# Fitting a two-helix minibinder to an ArsR family regulator

A lone tryptophan, set among helical leucines, methionines and charged side chains, marks the binding site on the target, a bacterial DNA-binding transcriptional regulator of the ArsR family. All complexes here are computer models, and the outcomes drawn from them are predictions, not measurements.

Target sequence: MTSSEERAGQDAEARADAFFHALADRTRRDILRRVLAGEHSVSTLAERYDMSFAAVQKHVAVLERAGLLTKRRVGRQALATGDVEAVRSMSAMLTELEGIWRGRVARMDDLLAEPSGPAAITEETTTAAPTTEKD

Starting binder sequence: HKYTEKQKQATLKAAQAGVKTAKKYIEKYTSSEAGLITEKDENEFDKAFETMKKSLAMLHKIEASN

Here is the predicted structure of the unmutated complex.
Amino acid sequence: MTSSEERAGQDAEARADAFFHALADRTRRDILRRVLAGEHSVSTLAERYDMSFAAVQKHVAVLERAGLLTKRRVGRQALATGDVEAVRSMSAMLTELEGIWRGRVARMDDLLAEPSGPAAITEETTTAAPTTEKD
Amino acid sequence: HKYTEKQKQATLKAAQAGVKTAKKYIEKYTSSEAGLITEKDENEFDKAFETMKKSLAMLHKIEASN
């Protein structure tokens, strides 16, 4: 395992954790969906949910901190707009994370198999093959 | 030898299934299908999200025990 691969895996997991936190709440997911479809003031968003204005502001702040929406000020209102490219990058990041996890499992399998040197990979080498279950 | 090979593979498969479901959900958000997200989709994402969290935590434990 190289330091470069380990660092890339840690970075991808850190980004995934941030997205998991931002999207853990169903209300936050609904807010994100709405602001991706069009610009909304925080006050108009608050009208759609049975919760306080401050609670909606907190949800919006979580999404903004994760980079999933941006706010701009217009007079006394804050207008929120979802970041489509940030949302698309989540899908790409999940693909990357899946690849990292698959590589980790493959390395575990390599550790369970006895090293046989550069010889061809057959079950009948000079070292015993693992008896573990195959896919 | 805290974990069997069967446990490692099951954990990986669960993580991969969760990722697949989550990606499908996220892709609806950035497509013309955003208005078609159903209660079933929300429930599936909730399950996928929980499965990914548990599987990732388990994969970390398995990796740390090497």
């Amino acid at each position: 395992m190289t330091s470069s691969e380990e660092r890339a895996g840690q970075d991808a997991e850190a980004r995934a954790d941030a997205f998991f936190h931002a999207l853990a709440d169903r209300t936050r997911r609904d807010i994100l969906r709405r602001v991706l479809a069009g610009e909304h003031s925080v006050s108009t968003l608050a009208e759609r949910y049975d919760m306080s204005f401050a609670a909606v502001q907190k949800h919006v702040a979580v999404l903004e901190r994760a980079g999933l929406l941006t706010k701009r000020r217009v007079g006394r209102q804050a207008l929120a707009t979802g970041d489509v490219e940030a949302v698309r990058s989540m899908s790409a990041m999940l693909t990357e994370l899946e690849g990292i996890w698959r590589g980790r499992v493959a390395r575990m399998d390599d550790l369970l198999a006895e090293p046989s040197g550069p010889a061809a990979i057959t079950e009948e080498t000079t070292t015993a093959a693992p008896t573990t279950e195959k896919d | 030898h805290k974990y069997t090979e069967k446990q490692k593979q099951a954990t990986l498969k669960a993580a991969q299934a969760g990722v697949k479901t989550a990606k499908k959900y996220i892709e609806k958000y950035t497509s013309s299908e955003a208005g078609l997200i159903t209660e079933k989709d929300e429930n599936e994402f909730d399950k996928a999200f929980e499965t990914m969290k548990k599987s990732l935590a388990m994969l970390h434990k398995i990796e740390a025990s090497n």

Each round makes one mutation in the parent sequence, meaning the best binder so far.

## Round 1

Problem: What happens on mutating lysine 8 to arginine in the binder's first helix?

Solution: The mutation is predicted to be strongly advantageous and enters the parent sequence. Lys8 only grazes target Met108 and Leu112. Arg8 rests against both and against target Asp109, with which it forms a salt bridge. Its broad, positive guanidinium group may suit this mixed patch, though this comparison alone cannot establish the cause.

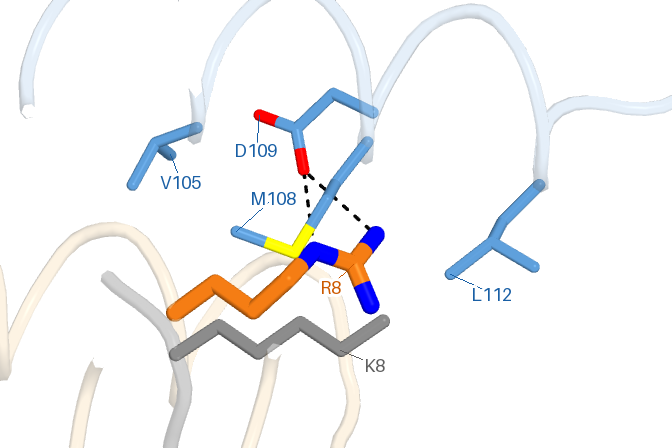
Lysine 8 (gray) to arginine (orange), with target Val105, Met108, Asp109 and Leu112 in blue. Each close-up shows one of several predicted models, with close polar atoms joined by dashes; the discussion ignores those that don't recur across predictions.

## Round 2

Problem: How does aspartate 46 to serine, in the second helix, fare?

Solution: It is inferior by the score, so Asp46 stays. The aspartate forms salt bridges with target Arg26 and Arg29, whereas serine offers only a hydrogen bond to Arg29. Binder Tyr25 also loses its hydrogen bond to that arginine. A neutral hydroxyl is probably a poor substitute for a carboxylate between positive charges.

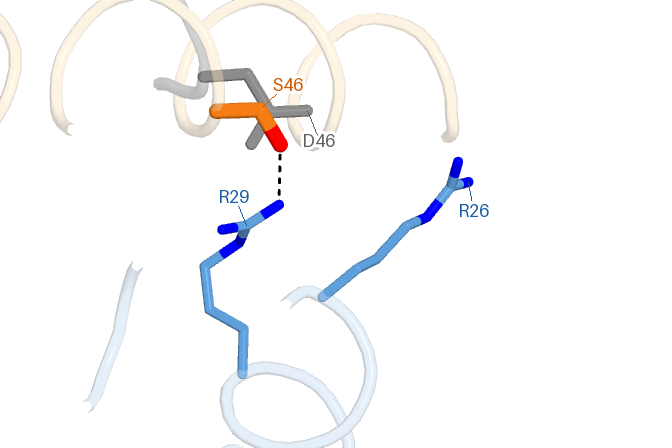
Aspartate 46 to serine, with target Arg26 and Arg29.

## Round 3

Problem: What follows from changing arginine 8 to asparagine?

Solution: The variant is less likely to bind, by the model, and is dropped. Asn8 loses the salt bridge and merely brushes target Val105, Met108, Asp109 and Leu112. Binder His60 and Glu63 also lose their packing against target Trp101, so the cost may extend beyond the mutated position.

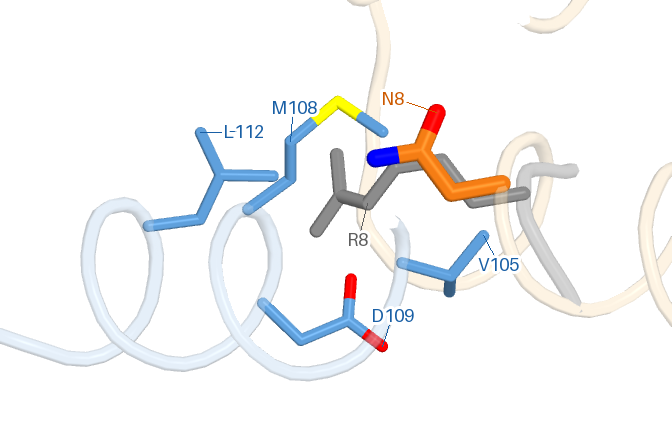
Arginine 8 to asparagine, beside target Val105, Met108, Asp109 and Leu112.

## Round 4

Problem: How does arginine 8 to alanine compare with the parent sequence?

Solution: The two are about level by the score, and Arg8 remains. Alanine has no salt bridge and only skims target Val105 and Leu112. New packing elsewhere, including binder His1 against target Leu112, may compensate. Arginine's contacts are evidently not essential in the model.

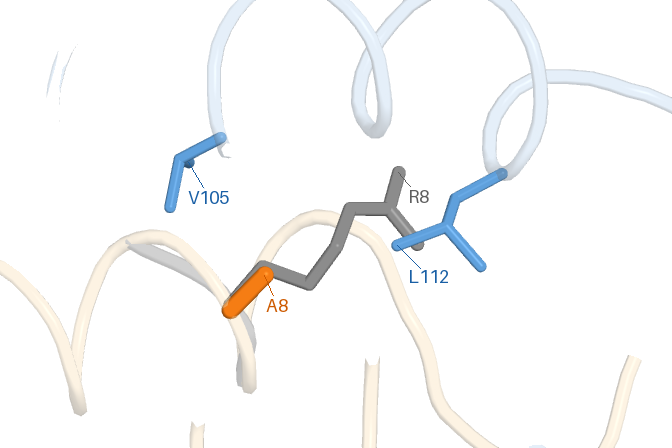
Arginine 8 to alanine near target Val105 and Leu112, with the old binder overlaid on the new pose.

## Round 5

Problem: What is the effect of valine 19 to leucine in the first helix?

Solution: This mutation is predicted to be damaging, and Val19 is kept. Valine sits against target Leu94, while leucine also reaches Leu97, Glu98 and Trp101. Meanwhile, binder Glu5 and Arg8 stop packing against target Asp109. The larger side chain may shift the helix, gaining local contact at the expense of the fit farther along.

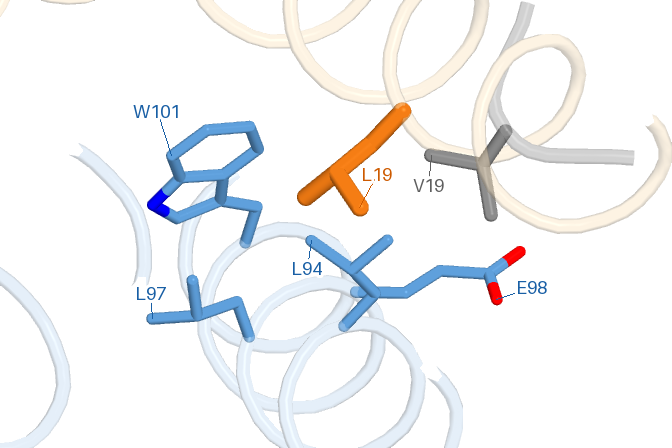
Valine 19 to leucine, among target Leu94, Leu97, Glu98 and Trp101.

## Round 6

Problem: What does glutamate 5 to lysine do, early in the first helix?

Solution: It is predicted to be tolerated, without gain, and is not adopted. Glu5 lies against target Asp109, placing like charges together. Lysine keeps the contact and removes the mismatch but forms no salt bridge. Any repulsion here seems to cost little.

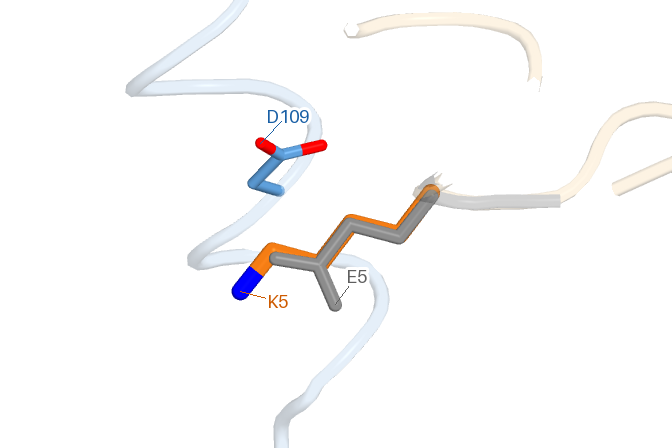
Glutamate 5 to lysine, next to target Asp109.

## Round 7

Problem: Where does arginine 8 to serine rank?

Solution: By the model, it is about as likely to bind as the parent sequence, which keeps Arg8. A hydrogen bond to target Asp109 replaces arginine's salt bridge and packing. Serine and alanine thus match arginine while lysine and asparagine fall behind, a pattern that charge, size and the contacts do not readily explain.

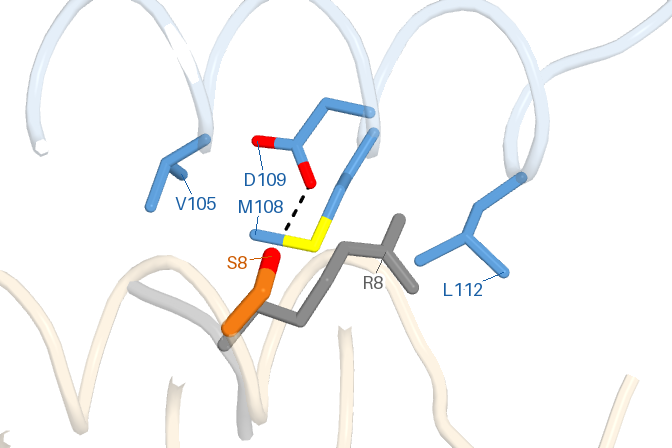
Arginine 8 to serine, with target Val105, Met108, Asp109 and Leu112.

## Round 8

Problem: What comes of mutating alanine 15 to phenylalanine in the first helix?

Solution: The variant is superior by the score and becomes the parent sequence. Before the mutation, Ala15 has no consistent contact with the target. The new ring lies against target Leu97 and Glu98, and binder His1 gains contact with target Leu112. Phenylalanine probably covers nonpolar surface beyond a methyl group's reach; even glutamate offers a short hydrocarbon stem to lean on.

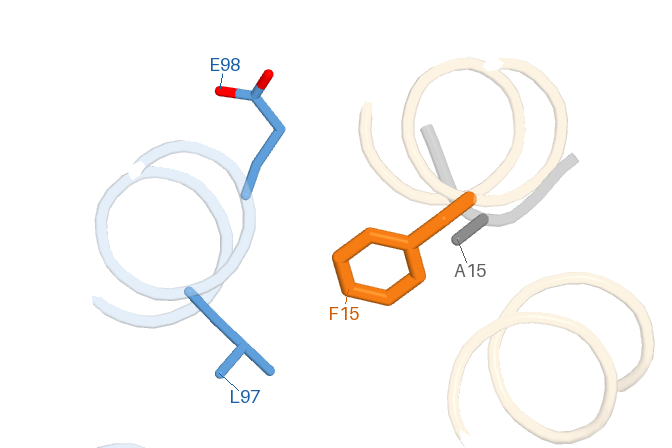
Alanine 15 to phenylalanine, beside target Leu97 and Glu98.

## Round 9

Problem: With Phe15 in the binder, how does glutamate 5 to lysine fare?

Solution: Again the score is essentially unchanged, and Glu5 stays. Lysine touches target Asp109 as glutamate does, and relieving the like-charge pairing brings no evident benefit in this background either.

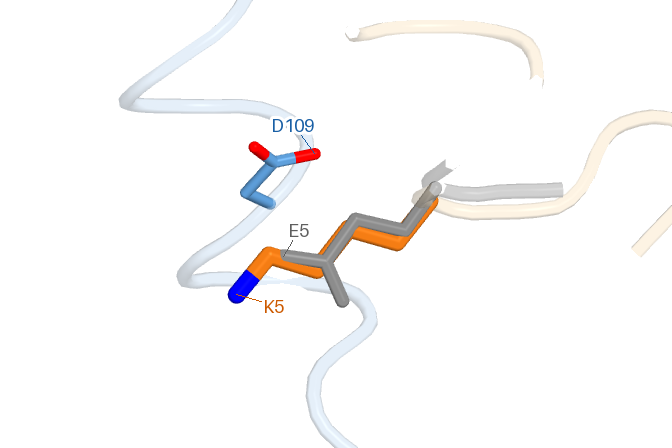
Glutamate 5 to lysine, with target Asp109.

## Round 10

Problem: What results from histidine 1 to methionine at the binder's amino terminus?

Solution: The change is predicted to be tolerated but is not carried forward. His1 rests on target Leu112, whereas methionine finds no lasting partner. Chain ends are often mobile, which may make this contact cheap to lose.

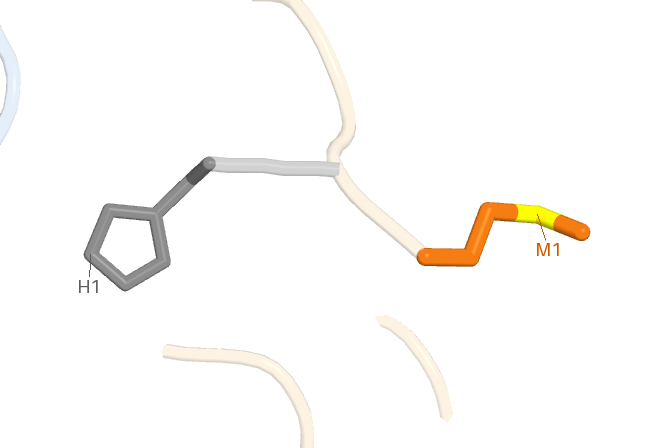
Histidine 1 to methionine, with the old binder overlaid on the new pose and no target residue near enough to draw.

## Round 11

Problem: What about histidine 1 to phenylalanine?

Solution: The model finds binding about equally likely, so His1 remains. Phenylalanine also gives up the contact with target Leu112, while a few contacts shift elsewhere. Neither hydrophobic replacement engages the target, suggesting that this loop position contributes little.

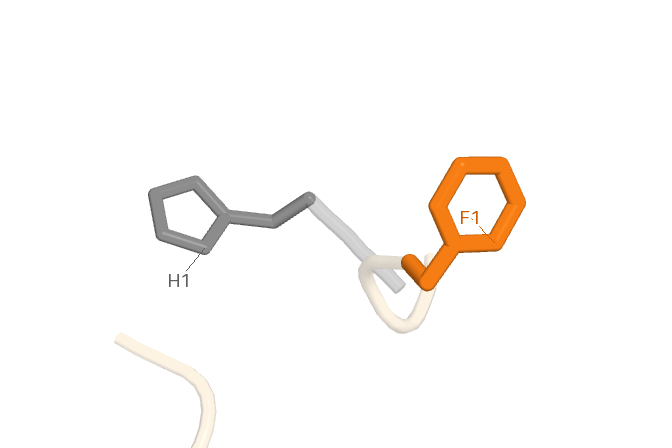
Histidine 1 to phenylalanine, with the old binder superposed on the new pose and no target residue within drawing range.

## Round 12

Problem: How does glutamate 63 to leucine, late in the second helix, affect the design?

Solution: It is roughly neutral by the score, and Glu63 is retained. Both side chains touch target Trp101. Leucine trades a salt bridge with target Arg104 for packing against Met108, and the nonpolar gain plausibly offsets the ionic loss.

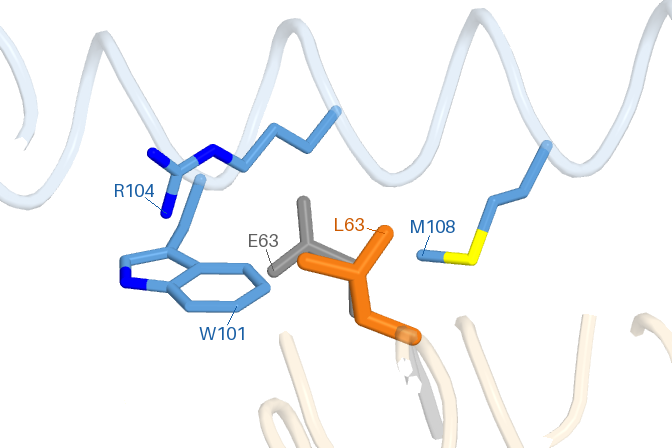
Glutamate 63 to leucine, among target Trp101, Arg104 and Met108.

## Round 13

Problem: What happens with glutamine 16 to arginine, midway along the first helix?

Solution: Arginine is predicted to be tolerated, leaving the parent sequence unchanged. Glutamine's hydrogen bond to target Glu98 becomes a salt bridge, but the new positive charge also lies near target Arg102. Attraction and repulsion may roughly cancel.

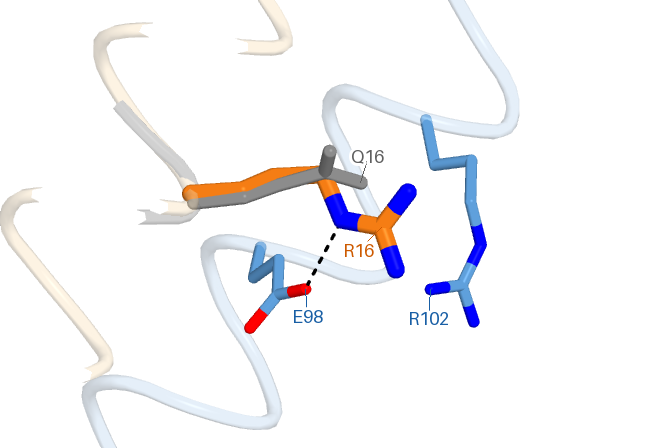
Glutamine 16 to arginine, with target Glu98 and Arg102.

## Round 14

Problem: How does the design respond to glutamate 5 to aspartate?

Solution: It scores about the same, and Glu5 stays. The shorter acid scarcely reaches target Asp109, giving up both the packing and the close like-charge pairing. As with lysine, the details of this contact appear unimportant.

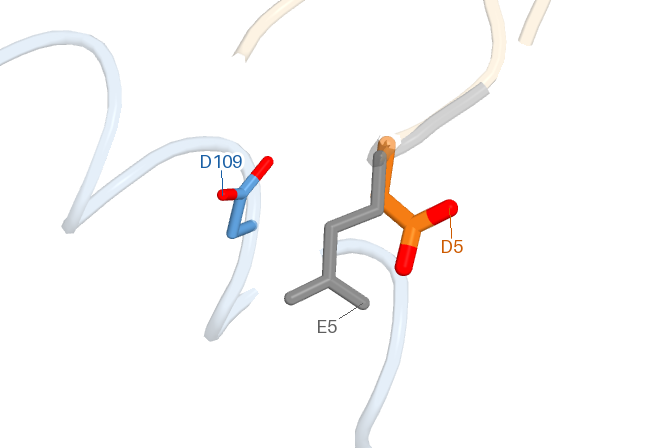
Glutamate 5 to aspartate, near target Asp109.

## Round 15

Problem: What is the outcome of histidine 60 to aspartate in the second helix?

Solution: The mutation is predicted to be tolerated, though it is not kept. His60 hydrogen-bonds to target Glu13 and leans on Trp101. Aspartate loses both interactions and puts a negative charge near Glu13. These contacts do not explain the absence of a penalty.

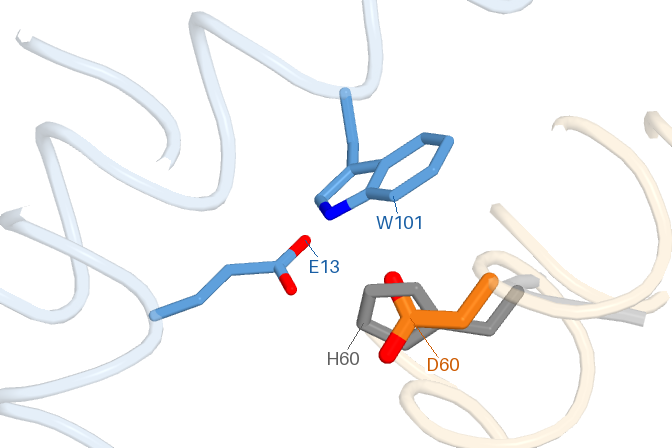
Histidine 60 to aspartate, with target Glu13 and Trp101.

## Round 16

Problem: How does leucine 59 to proline, in the same helix, fare?

Solution: This variant is far less likely to bind, by the model, and is discarded. Leu59 lies against target Trp101, while proline only grazes Met108. Contacts on the other helix suffer too, including binder Arg8 against target Met108. Proline lacks the backbone amide hydrogen that helical bonding requires, so distortion probably compounds the lost packing.

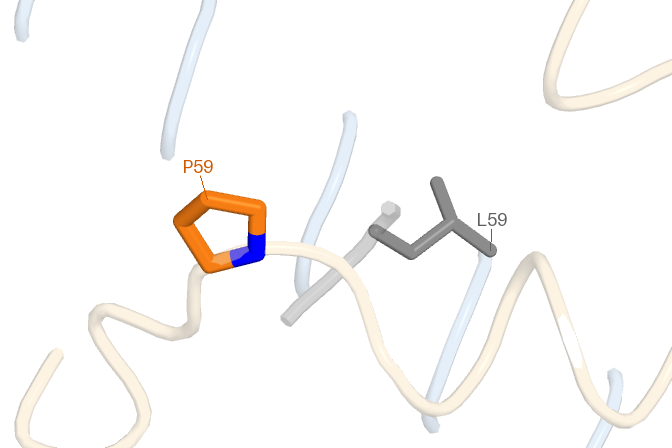
Leucine 59 to proline, with the old binder overlaid on the new pose and no target residue close enough to show.

## Round 17

Problem: What follows from tyrosine 29 to leucine, late in the first helix?

Solution: Leucine is predicted to be advantageous and joins the parent sequence. Tyrosine hydrogen-bonds to the backbone of target Arg29 and Arg33 and contacts both, along with Leu32 and Leu36. Leucine keeps only the packing against Leu32, Arg33 and Leu36, and binder Tyr25 loses its hydrogen bond to target Arg29. A compact aliphatic side chain may fit this largely nonpolar patch well enough to outweigh the lost bonds.

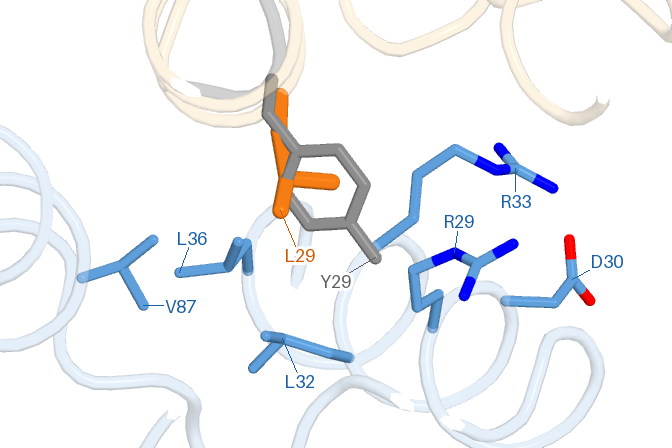
Tyrosine 29 to leucine, among target Arg29, Asp30, Leu32, Arg33, Leu36 and Val87.

## Round 18

Problem: Where does glutamine 16 to glutamate rank?

Solution: It comes out about even by the score, so Gln16 remains. Glutamate forms a salt bridge with target Arg102 but loses the hydrogen bond to Glu98, whose charge it now shares. This mirrors the arginine variant: either charge meets one attractive neighbour and one repulsive neighbour, probably with little net effect.

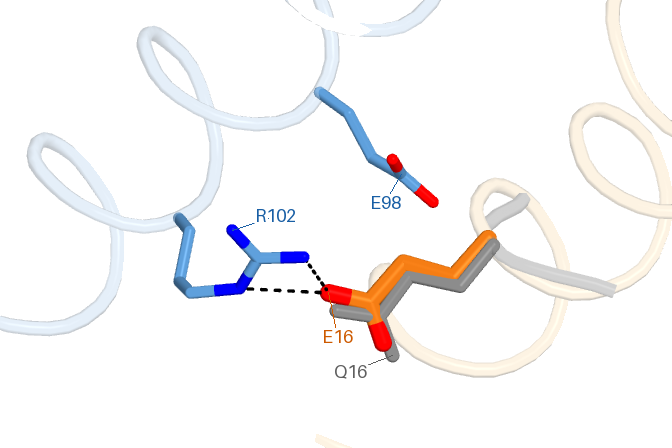
Glutamine 16 to glutamate, beside target Glu98 and Arg102.

## What the target wants from a binder

The best design combines lysine 8 to arginine, alanine 15 to phenylalanine and tyrosine 29 to leucine. It is far superior to the start by the score, and its interface is predicted with confidence.

Final binder sequence: HKYTEKQRQATLKAFQAGVKTAKKYIEKLTSSEAGLITEKDENEFDKAFETMKKSLAMLHKIEASN

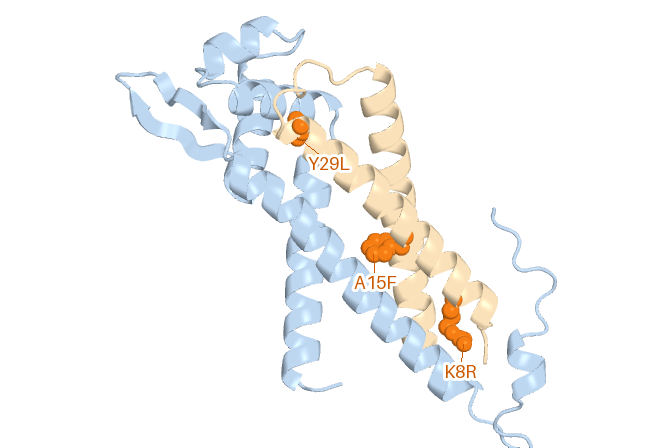
The final complex, with the target pale blue, the binder pale orange and the side chains that differ from the start as orange spheres.

The predictions favor a hydrophobic face with closely matched side-chain sizes: an aromatic ring at binder position 15 against target Leu97 and Glu98, valine at 19 against Leu94, and leucine at 29 against Leu32, Arg33 and Leu36. Binder Leu12, Leu56 and Leu59 gather around target Trp101, while binder Ile26, Phe45, Phe49 and Met52 extend the nonpolar face. Of those supporting residues, only Leu59 is tested by mutation.

Among polar contacts, the predictions favor an acid at binder position 46, facing target Arg26 and Arg29. Binder position 8 does comparably well with arginine, alanine or serine, and positions 1, 5, 16, 60 and 63 accept every replacement tried.

The choices to avoid in the binder, by the model, are lysine or asparagine at 8, the extra bulk of leucine at 19, serine in place of the acid at 46, and proline within the helix at 59.